Target, an antenna protein from Kyanoviridae: MDATNGCEEFIRVIEGTYTNKKQAQSDPTGFIWAWIQWINLGDSKLQSRQWYHHDGEVYRERNFIVQKSNDNIILVNHTLEWKPVGCDIQWKVAHDGWKSEGSCTIGDLEVYYTGYLSKGQYRSWDRGFVNGKQVIGNTKSEFIFDRQYKKL

Starting design, a 65-residue minibinder: MNIVNFLSGFNLEPFSTESIDILIELVEEYMNSPEFSAADDAEKLKAYRIFRELKRIRRRRRRRQ

Here is the predicted structure of the unmutated complex.
Amino acid sequence: MDATNGCEEFIRVIEGTYTNKKQAQSDPTGFIWAWIQWINLGDSKLQSRQWYHHDGEVYRERNFIVQKSNDNIILVNHTLEWKPVGCDIQWKVAHDGWKSEGSCTIGDLEVYYTGYLSKGQYRSWDRGFVNGKQVIGNTKSEFIFDRQYKKL
Amino acid sequence: MNIVNFLSGFNLEPFSTESIDILIELVEEYMNSPEFSAADDAEKLKAYRIFRELKRIRRRRRRRQ
Repeated sequence: MDATNGCEEFIRVIEGTYTNKKQAQSDPTGFIWAWIQWINLGDSKLQSRQWYHHDGEVYRERNFIVQKSNDNIILVNHTLEWKPVGCDIQWKVAHDGWKSEGSCTIGDLEVYYTGYLSKGQYRSWDRGFVNGKQVIGNTKSEFIFDRQYKKL
Repeated sequence: MNIVNFLSGFNLEPFSTESIDILIELVEEYMNSPEFSAADDAEKLKAYRIFRELKRIRRRRRRRQ
């Protein structure tokens, strides 16, 4: 069996454009309306781009190398200049897709992340803390992004 | 890994004023560390740019208070 089969399936499932429109409309004080696009760069590489609906400006971008480790998919986190960031994202096979959960430390910043991926949905909750005080990430709960299908 | 690479790719403007203050301290601590002293020029320049941007945001907000 090809060692990259799981990576190719993960990339096929995650690539696309998603929005949390339903979440933001249901809870506008808790969640700003945002978009995330996962872009297949080829050669087992991905880029994520996130922007707010109201201004269309990208507020977060990352590059990733997709690797397989045993039965898990690892997104090796990089800057747009392909410098290592740390806080690689480990995805485990789940009932209807993949789930991620983990933590890392960058200096005094403690990062915690969770995620979920299925064909129709992408969820993420990335939080950063300094001495127990949250400085990065949404404080309420995970973002729930629904896949958008382009229409002609 | 360092805080500057972690912040790379973020638009820093949406962060709360309190978060901006804390992030300034983190970046300043890194810039005073042996790891920064040993970093190459490109990495040092990135750190200076992010530090300057955080301080610009803080200054702008303080002028409007």

The site lay on the target's strands and adjoining loops. It comprised an exposed stretch of backbone from Y59 to R62, a hydrophobic patch formed by V85, I106, L109, V111 and I136, and a flanking surface at V130, K133 and V135. All structures and binding effects described here were computed and would need to be confirmed by experiment. Mutations always refer to the binder, and each mutant was compared with the reference, the best design up to that point.

The first mutant was N5Q/F6D/P14W. N5 had touched target T79 and hydrogen-bonded to the P84 backbone, F6 had filled the hydrophobic patch, and P14 had rested against target Y52. The mutant ranked far lower and could not be placed reliably on the target. A carboxylate in the nonpolar patch was the likeliest cause, although it was not tested alone.

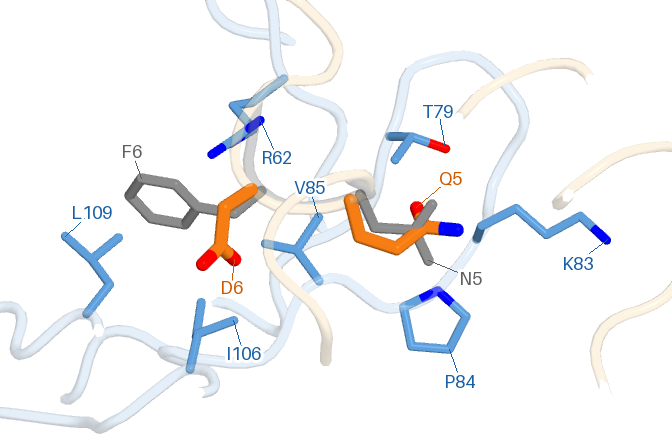
F6D and N5Q, overlaid on the reference pose, near target R62, T79, V85 and L109, with old side chains gray, new ones orange and target residues blue. These views use one predicted model apiece and draw its polar contacts as dashes; the description keeps to bonds found in a majority of the models.

In N2L/E18L/E43L, N2 had only grazed target I106, while E18 and E43 had formed salt bridges with target K133 and K83. Computed binding went down sharply, and the binding mode became uncertain. Trading charge pairs for exposed leucines may have contributed.

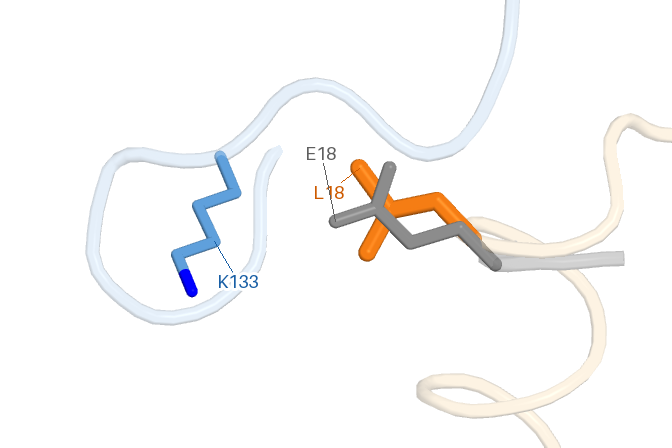
E18L beside target K133.

M1G/F6Y/E18D changed a methionine lying against target V85 and G86, the ring in the patch, and the partner of target K133. Predicted affinity was higher, and this became the reference. Y6 kept the patch contacts and the backbone hydrogen bond to target R62, D18 kept the salt bridge, and G1 made only glancing contact. The chemistry was largely conserved, and the contacts did not explain the gain.

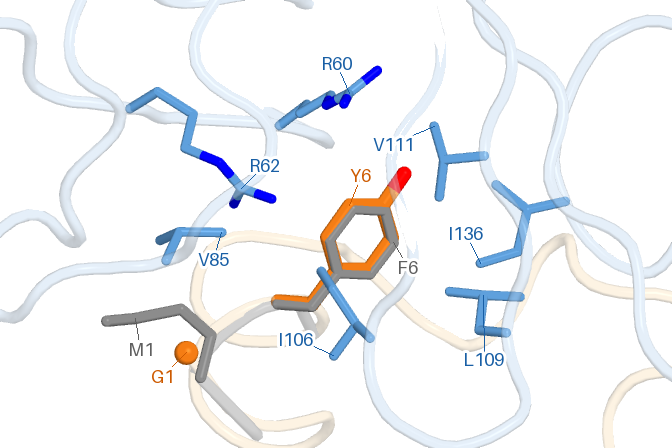
F6Y and M1G with target R62, V85, I106, L109, V111 and I136.

Y6R/F10R/E43Q replaced the ring in the patch, a second ring lying on target R60, and a glutamate touching target K83. The combination was predicted to be very harmful, and no dependable complex emerged. R6 would have brought charge into a nonpolar site, and R10 would have faced another arginine.

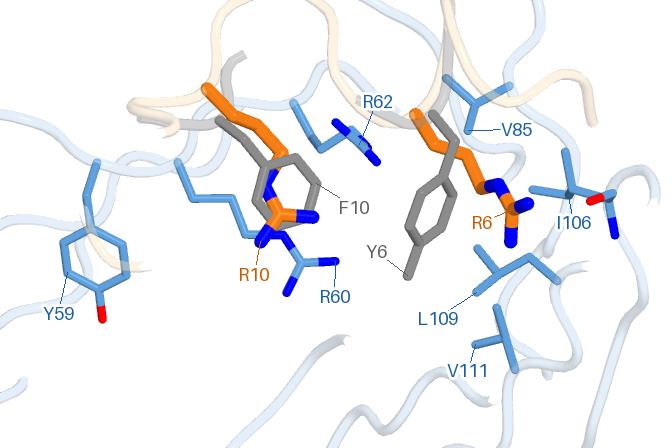
Y6R and F10R, overlaid on the reference pose, near target R60, R62, V85 and L109.

In S8K/F10E/P14A/E29N, S8 had touched target T79 and bonded to R62 through its backbone, F10 and P14 had met target R60 and Y52, and E29 had sat near target D108. This mutant ranked much lower. E10 formed salt bridges with R60 and R62, but K8 lost steady contact and A14 scarcely reached Y52. The new charge pairs apparently could not make up for the lost bond and packing.

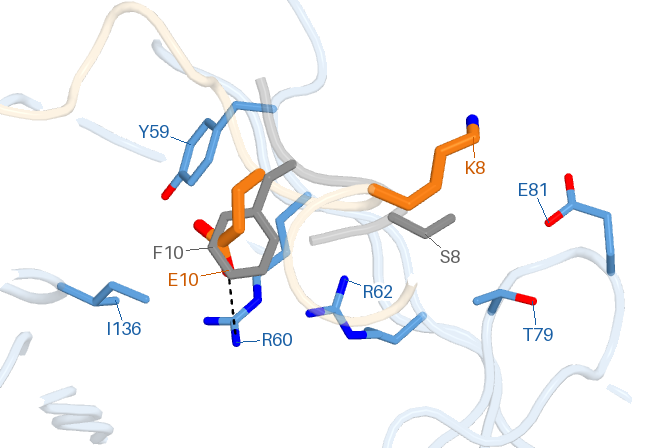
F10E and S8K near target R60, R62, T79 and E81.

G9Y added a ring to a loop glycine whose backbone had paired with that of target E61. It was predicted to weaken binding greatly. Y9 touched target R60, R62 and V85 and hydrogen-bonded to N77, but the bonds from binder N5 to P84 and from Y6 and S8 to R62 disappeared. The bulky side chain probably pried the binder's backbone away.

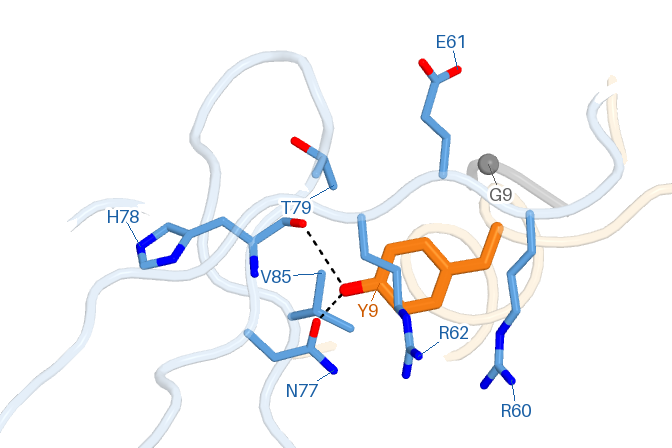
G9Y among target R60, E61, R62, N77 and V85.

E29K reversed a charge in helix 2 that had lain close to the likewise negative target D108. Computed binding went up, and the mutation was carried forward. K29 formed a salt bridge with D108, so the gain most likely came from turning repulsion into attraction.

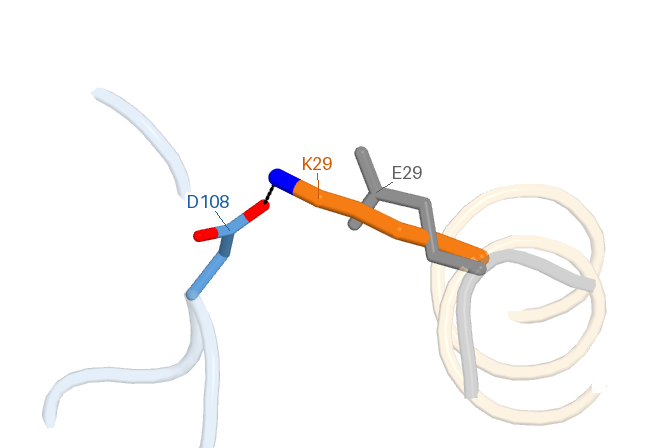
E29K beside target D108.

I3F/Y6H/I22Y altered I3, which had touched target L109, Y6 in the patch, and I22, which had lain across target V130, K133 and V135. Predicted affinity was far lower, with no well-defined placement. Histidine may have been too small and polar for the patch, or the new rings too large for the isoleucine sites.

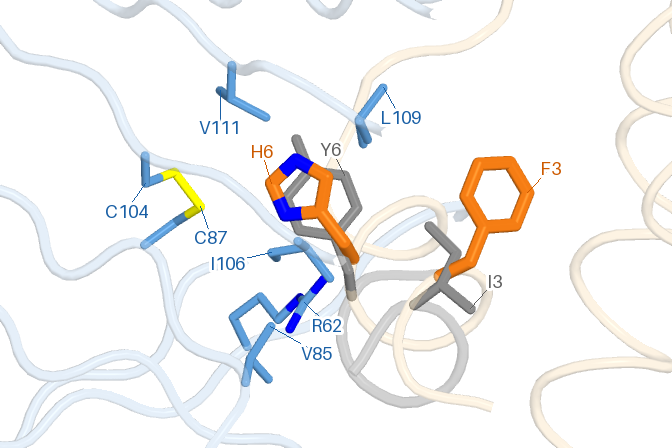
Y6H and I3F near target V85, I106, L109 and V111.

I3W enlarged the residue against target L109 without any other change. It ranked far lower. W3 lay on target I106 instead, while binder S8 lost its bond to R62 and L26 moved from V130 to D108. The indole seemed too large to fit without shifting the binder.

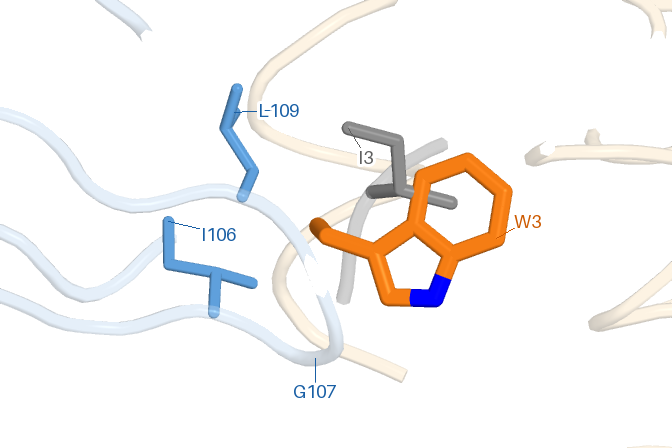
I3W with target I106, G107 and L109.

S8Q lengthened the serine next to target T79 and R62. The mutation was predicted to be harmful. Q8 kept those contacts and added a hydrogen bond to target E81, but the backbone partner of binder G9 switched from E61 to R60. This disturbance of the loop plausibly cost more than the new bond supplied.

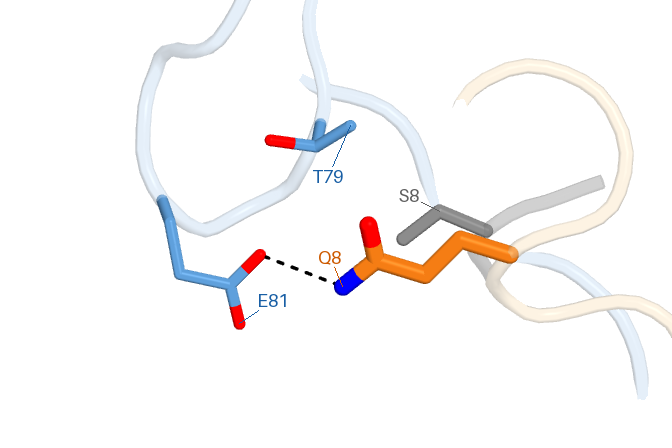
S8Q near target T79 and E81.

N2F/S8D/F10K/N11H changed the peripheral N2, S8 beside target T79, F10 on target R60 and I136, and N11, whose backbone had paired with target Y59. Computed binding went down steeply. K10 put positive charge next to R60, and the backbone pairings with Y59 and E61 were lost, as was the bond from binder S19 to V135. Repulsion and a displaced loop probably outweighed the new contacts of F2 with target P84 and H11 with Y52.

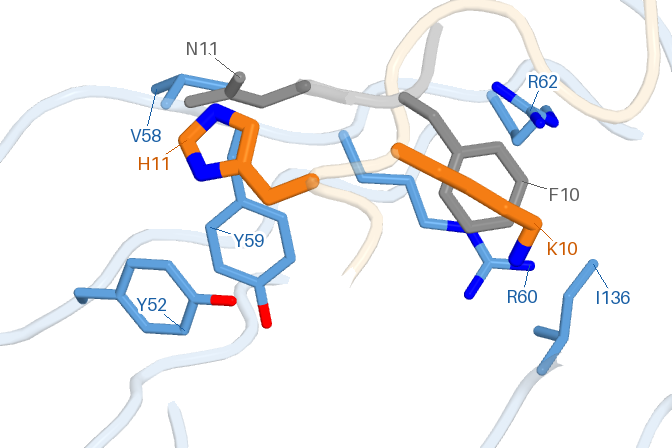
F10K and N11H near target Y52, Y59, R60 and I136.

Y6D/G9V/I22V/E43D affected the ring in the patch, the glycine paired with target E61, the isoleucine on target V135, and a glutamate by then only brushing target K83. The mutant ranked much lower, and its position on the target was unresolved. Charge in the patch and a branched side chain at position 9 were both plausible causes.

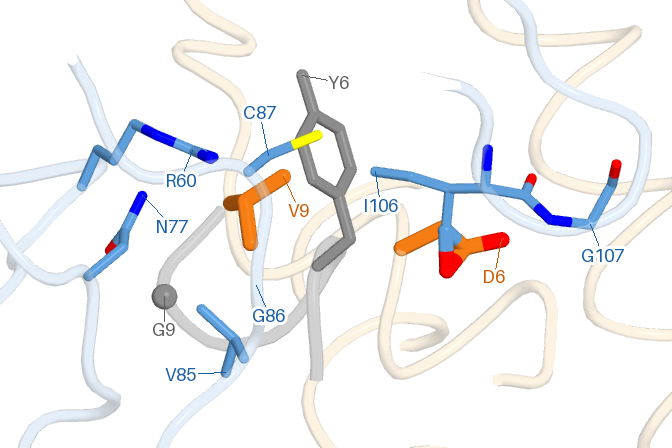
Y6D and G9V near target R60, N77, V85 and I106.

In N5Q/F10Y/P14K/S37A, N5 had contacted target T79, P84 and V85, F10 had lain on R60 and I136, P14 had touched Y52, and S37 had had no lasting partner. The set was predicted to strengthen binding and became the reference. K14 reached along target Y52 and Y59 to form salt bridges with D55 and E57, and Y10 added a hydrogen bond to R60. Q5 gave up the P84 bond but touched K83, and binder D18 lost its salt bridge. The new polar contacts offered a likely explanation, though no mutation was isolated. N5Q had also been in the first mutant, which suggested that the loss there came from F6D or P14W.

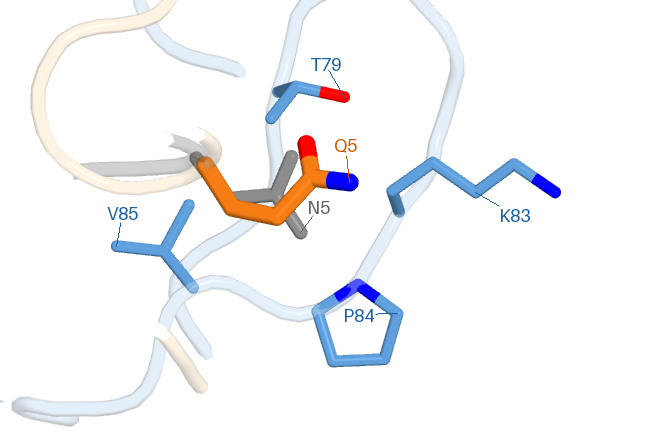
N5Q with target T79, K83, P84 and V85.

S19A removed a hydroxyl that had bonded to the backbone of target V135. It was predicted to be harmless but brought no gain, so S19 stayed. A19 still touched V135, and the salt bridge from binder D18 to K133 returned, perhaps offsetting the lost bond.

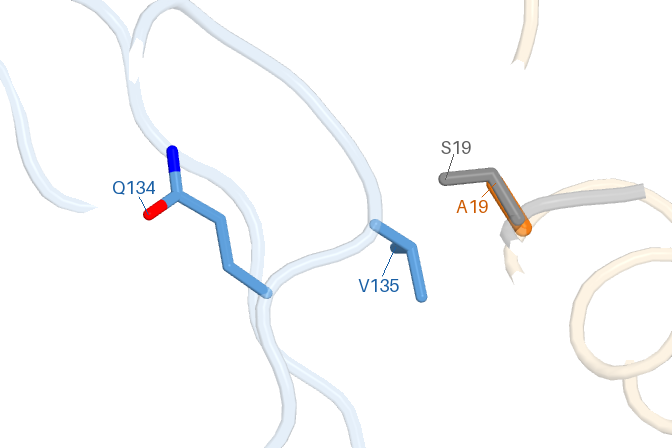
S19A beside target Q134 and V135.

S8R/K14L/F15W/I22Q replaced the serine near target R62, the lysine paired with target D55 and E57, a ring on target I136, and the isoleucine spanning target V130, K133 and V135. Predicted affinity was much lower. R8 paired with target E81 but lost the R62 bond, L14 retained only Y52, Q22 retained only V135, and W15 stayed on I136. The losses probably added up.

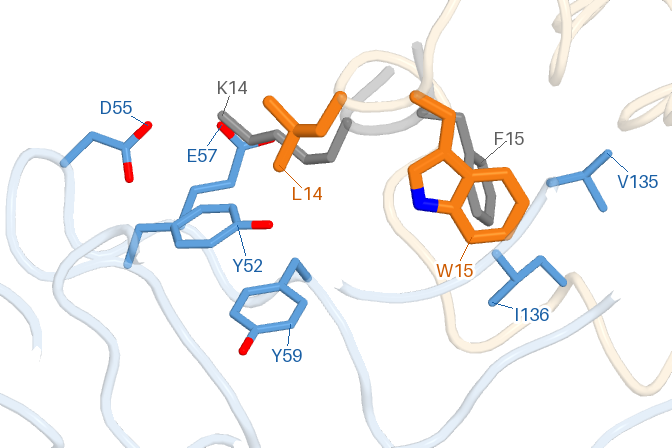
K14L and F15W near target Y52, D55, E57 and I136.

N2T changed a residue that had only skimmed target V85 and I106. Computed binding was essentially unchanged, and N2 was kept. T2 made equally little contact, as might be expected at the edge of the site.

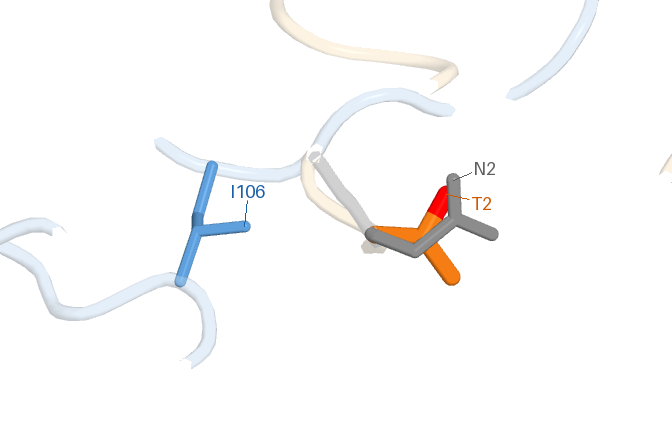
N2T near target I106.

D18R reversed a charge that had been in only faint contact with target K133. It ranked about level with the reference and was not adopted. R18 hydrogen-bonded to the backbone of target Q134, but such a bond at the rim was probably worth little.

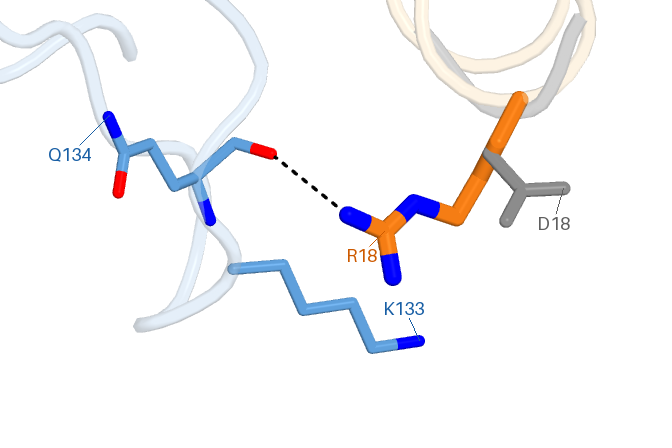
D18R beside target K133 and Q134.

L45A shortened a helix 4 residue with no persistent target contact. The change was predicted to be neutral, and L45 was retained. A45 likewise stayed clear of the target.

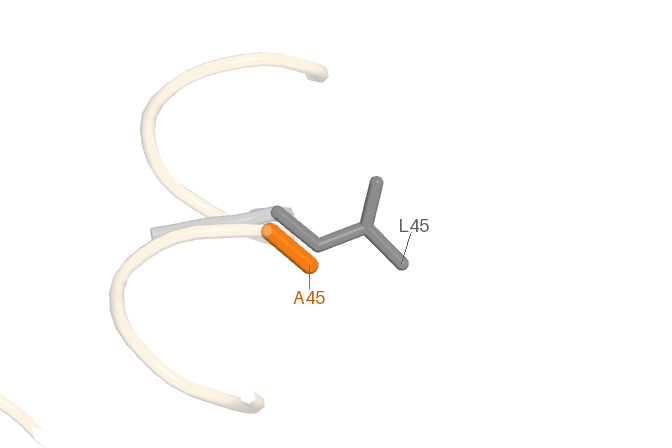
L45A, with no target residue close enough to be drawn.

The best design overall carried M1G/N5Q/F6Y/F10Y/P14K/E18D/E29K/S37A. It ranked far higher than the starting design, and its interface was predicted with confidence.

Final design: GNIVQYLSGYNLEKFSTDSIDILIELVEKYMNSPEFAAADDAEKLKAYRIFRELKRIRRRRRRRQ

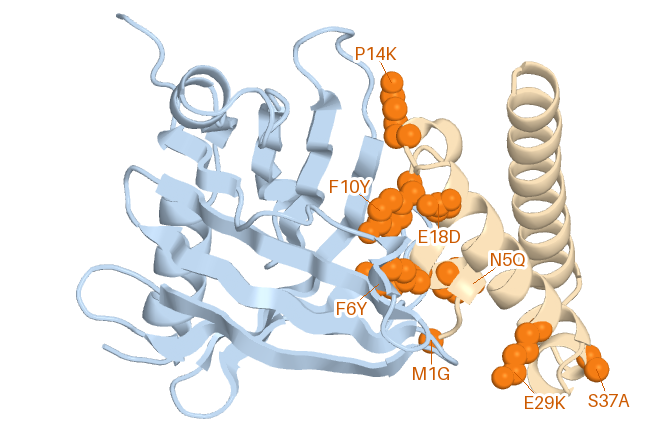
The final complex, with the target pale blue, the binder pale orange and side chains that differ from the start shown as orange spheres.

Overall, the predictions favored a large aromatic residue at binder position 6, in the target's hydrophobic patch, followed by a loop lying close against target Y59 to R62. That loop did best with a small serine at 8, glycine at 9, an aromatic ring at 10 over target R60 and I136, and N11 pairing with Y59. Lysine suited position 29, opposite target D108, and appeared to suit position 14, opposite D55 and E57. Nonpolar side chains at 3, 15, 22 and 26 covered target L109, I136, V135 and V130, while positions 2, 18, 19 and 45 tolerated the single changes tried in them.

The predictions argued against extra bulk at 3, 8 or 9 and against negative charge facing target D108. From combined mutants only, they also disfavored charge at 6 or 10. New side-chain contacts generally did not pay when they disturbed the loop's backbone hydrogen bonds to the target.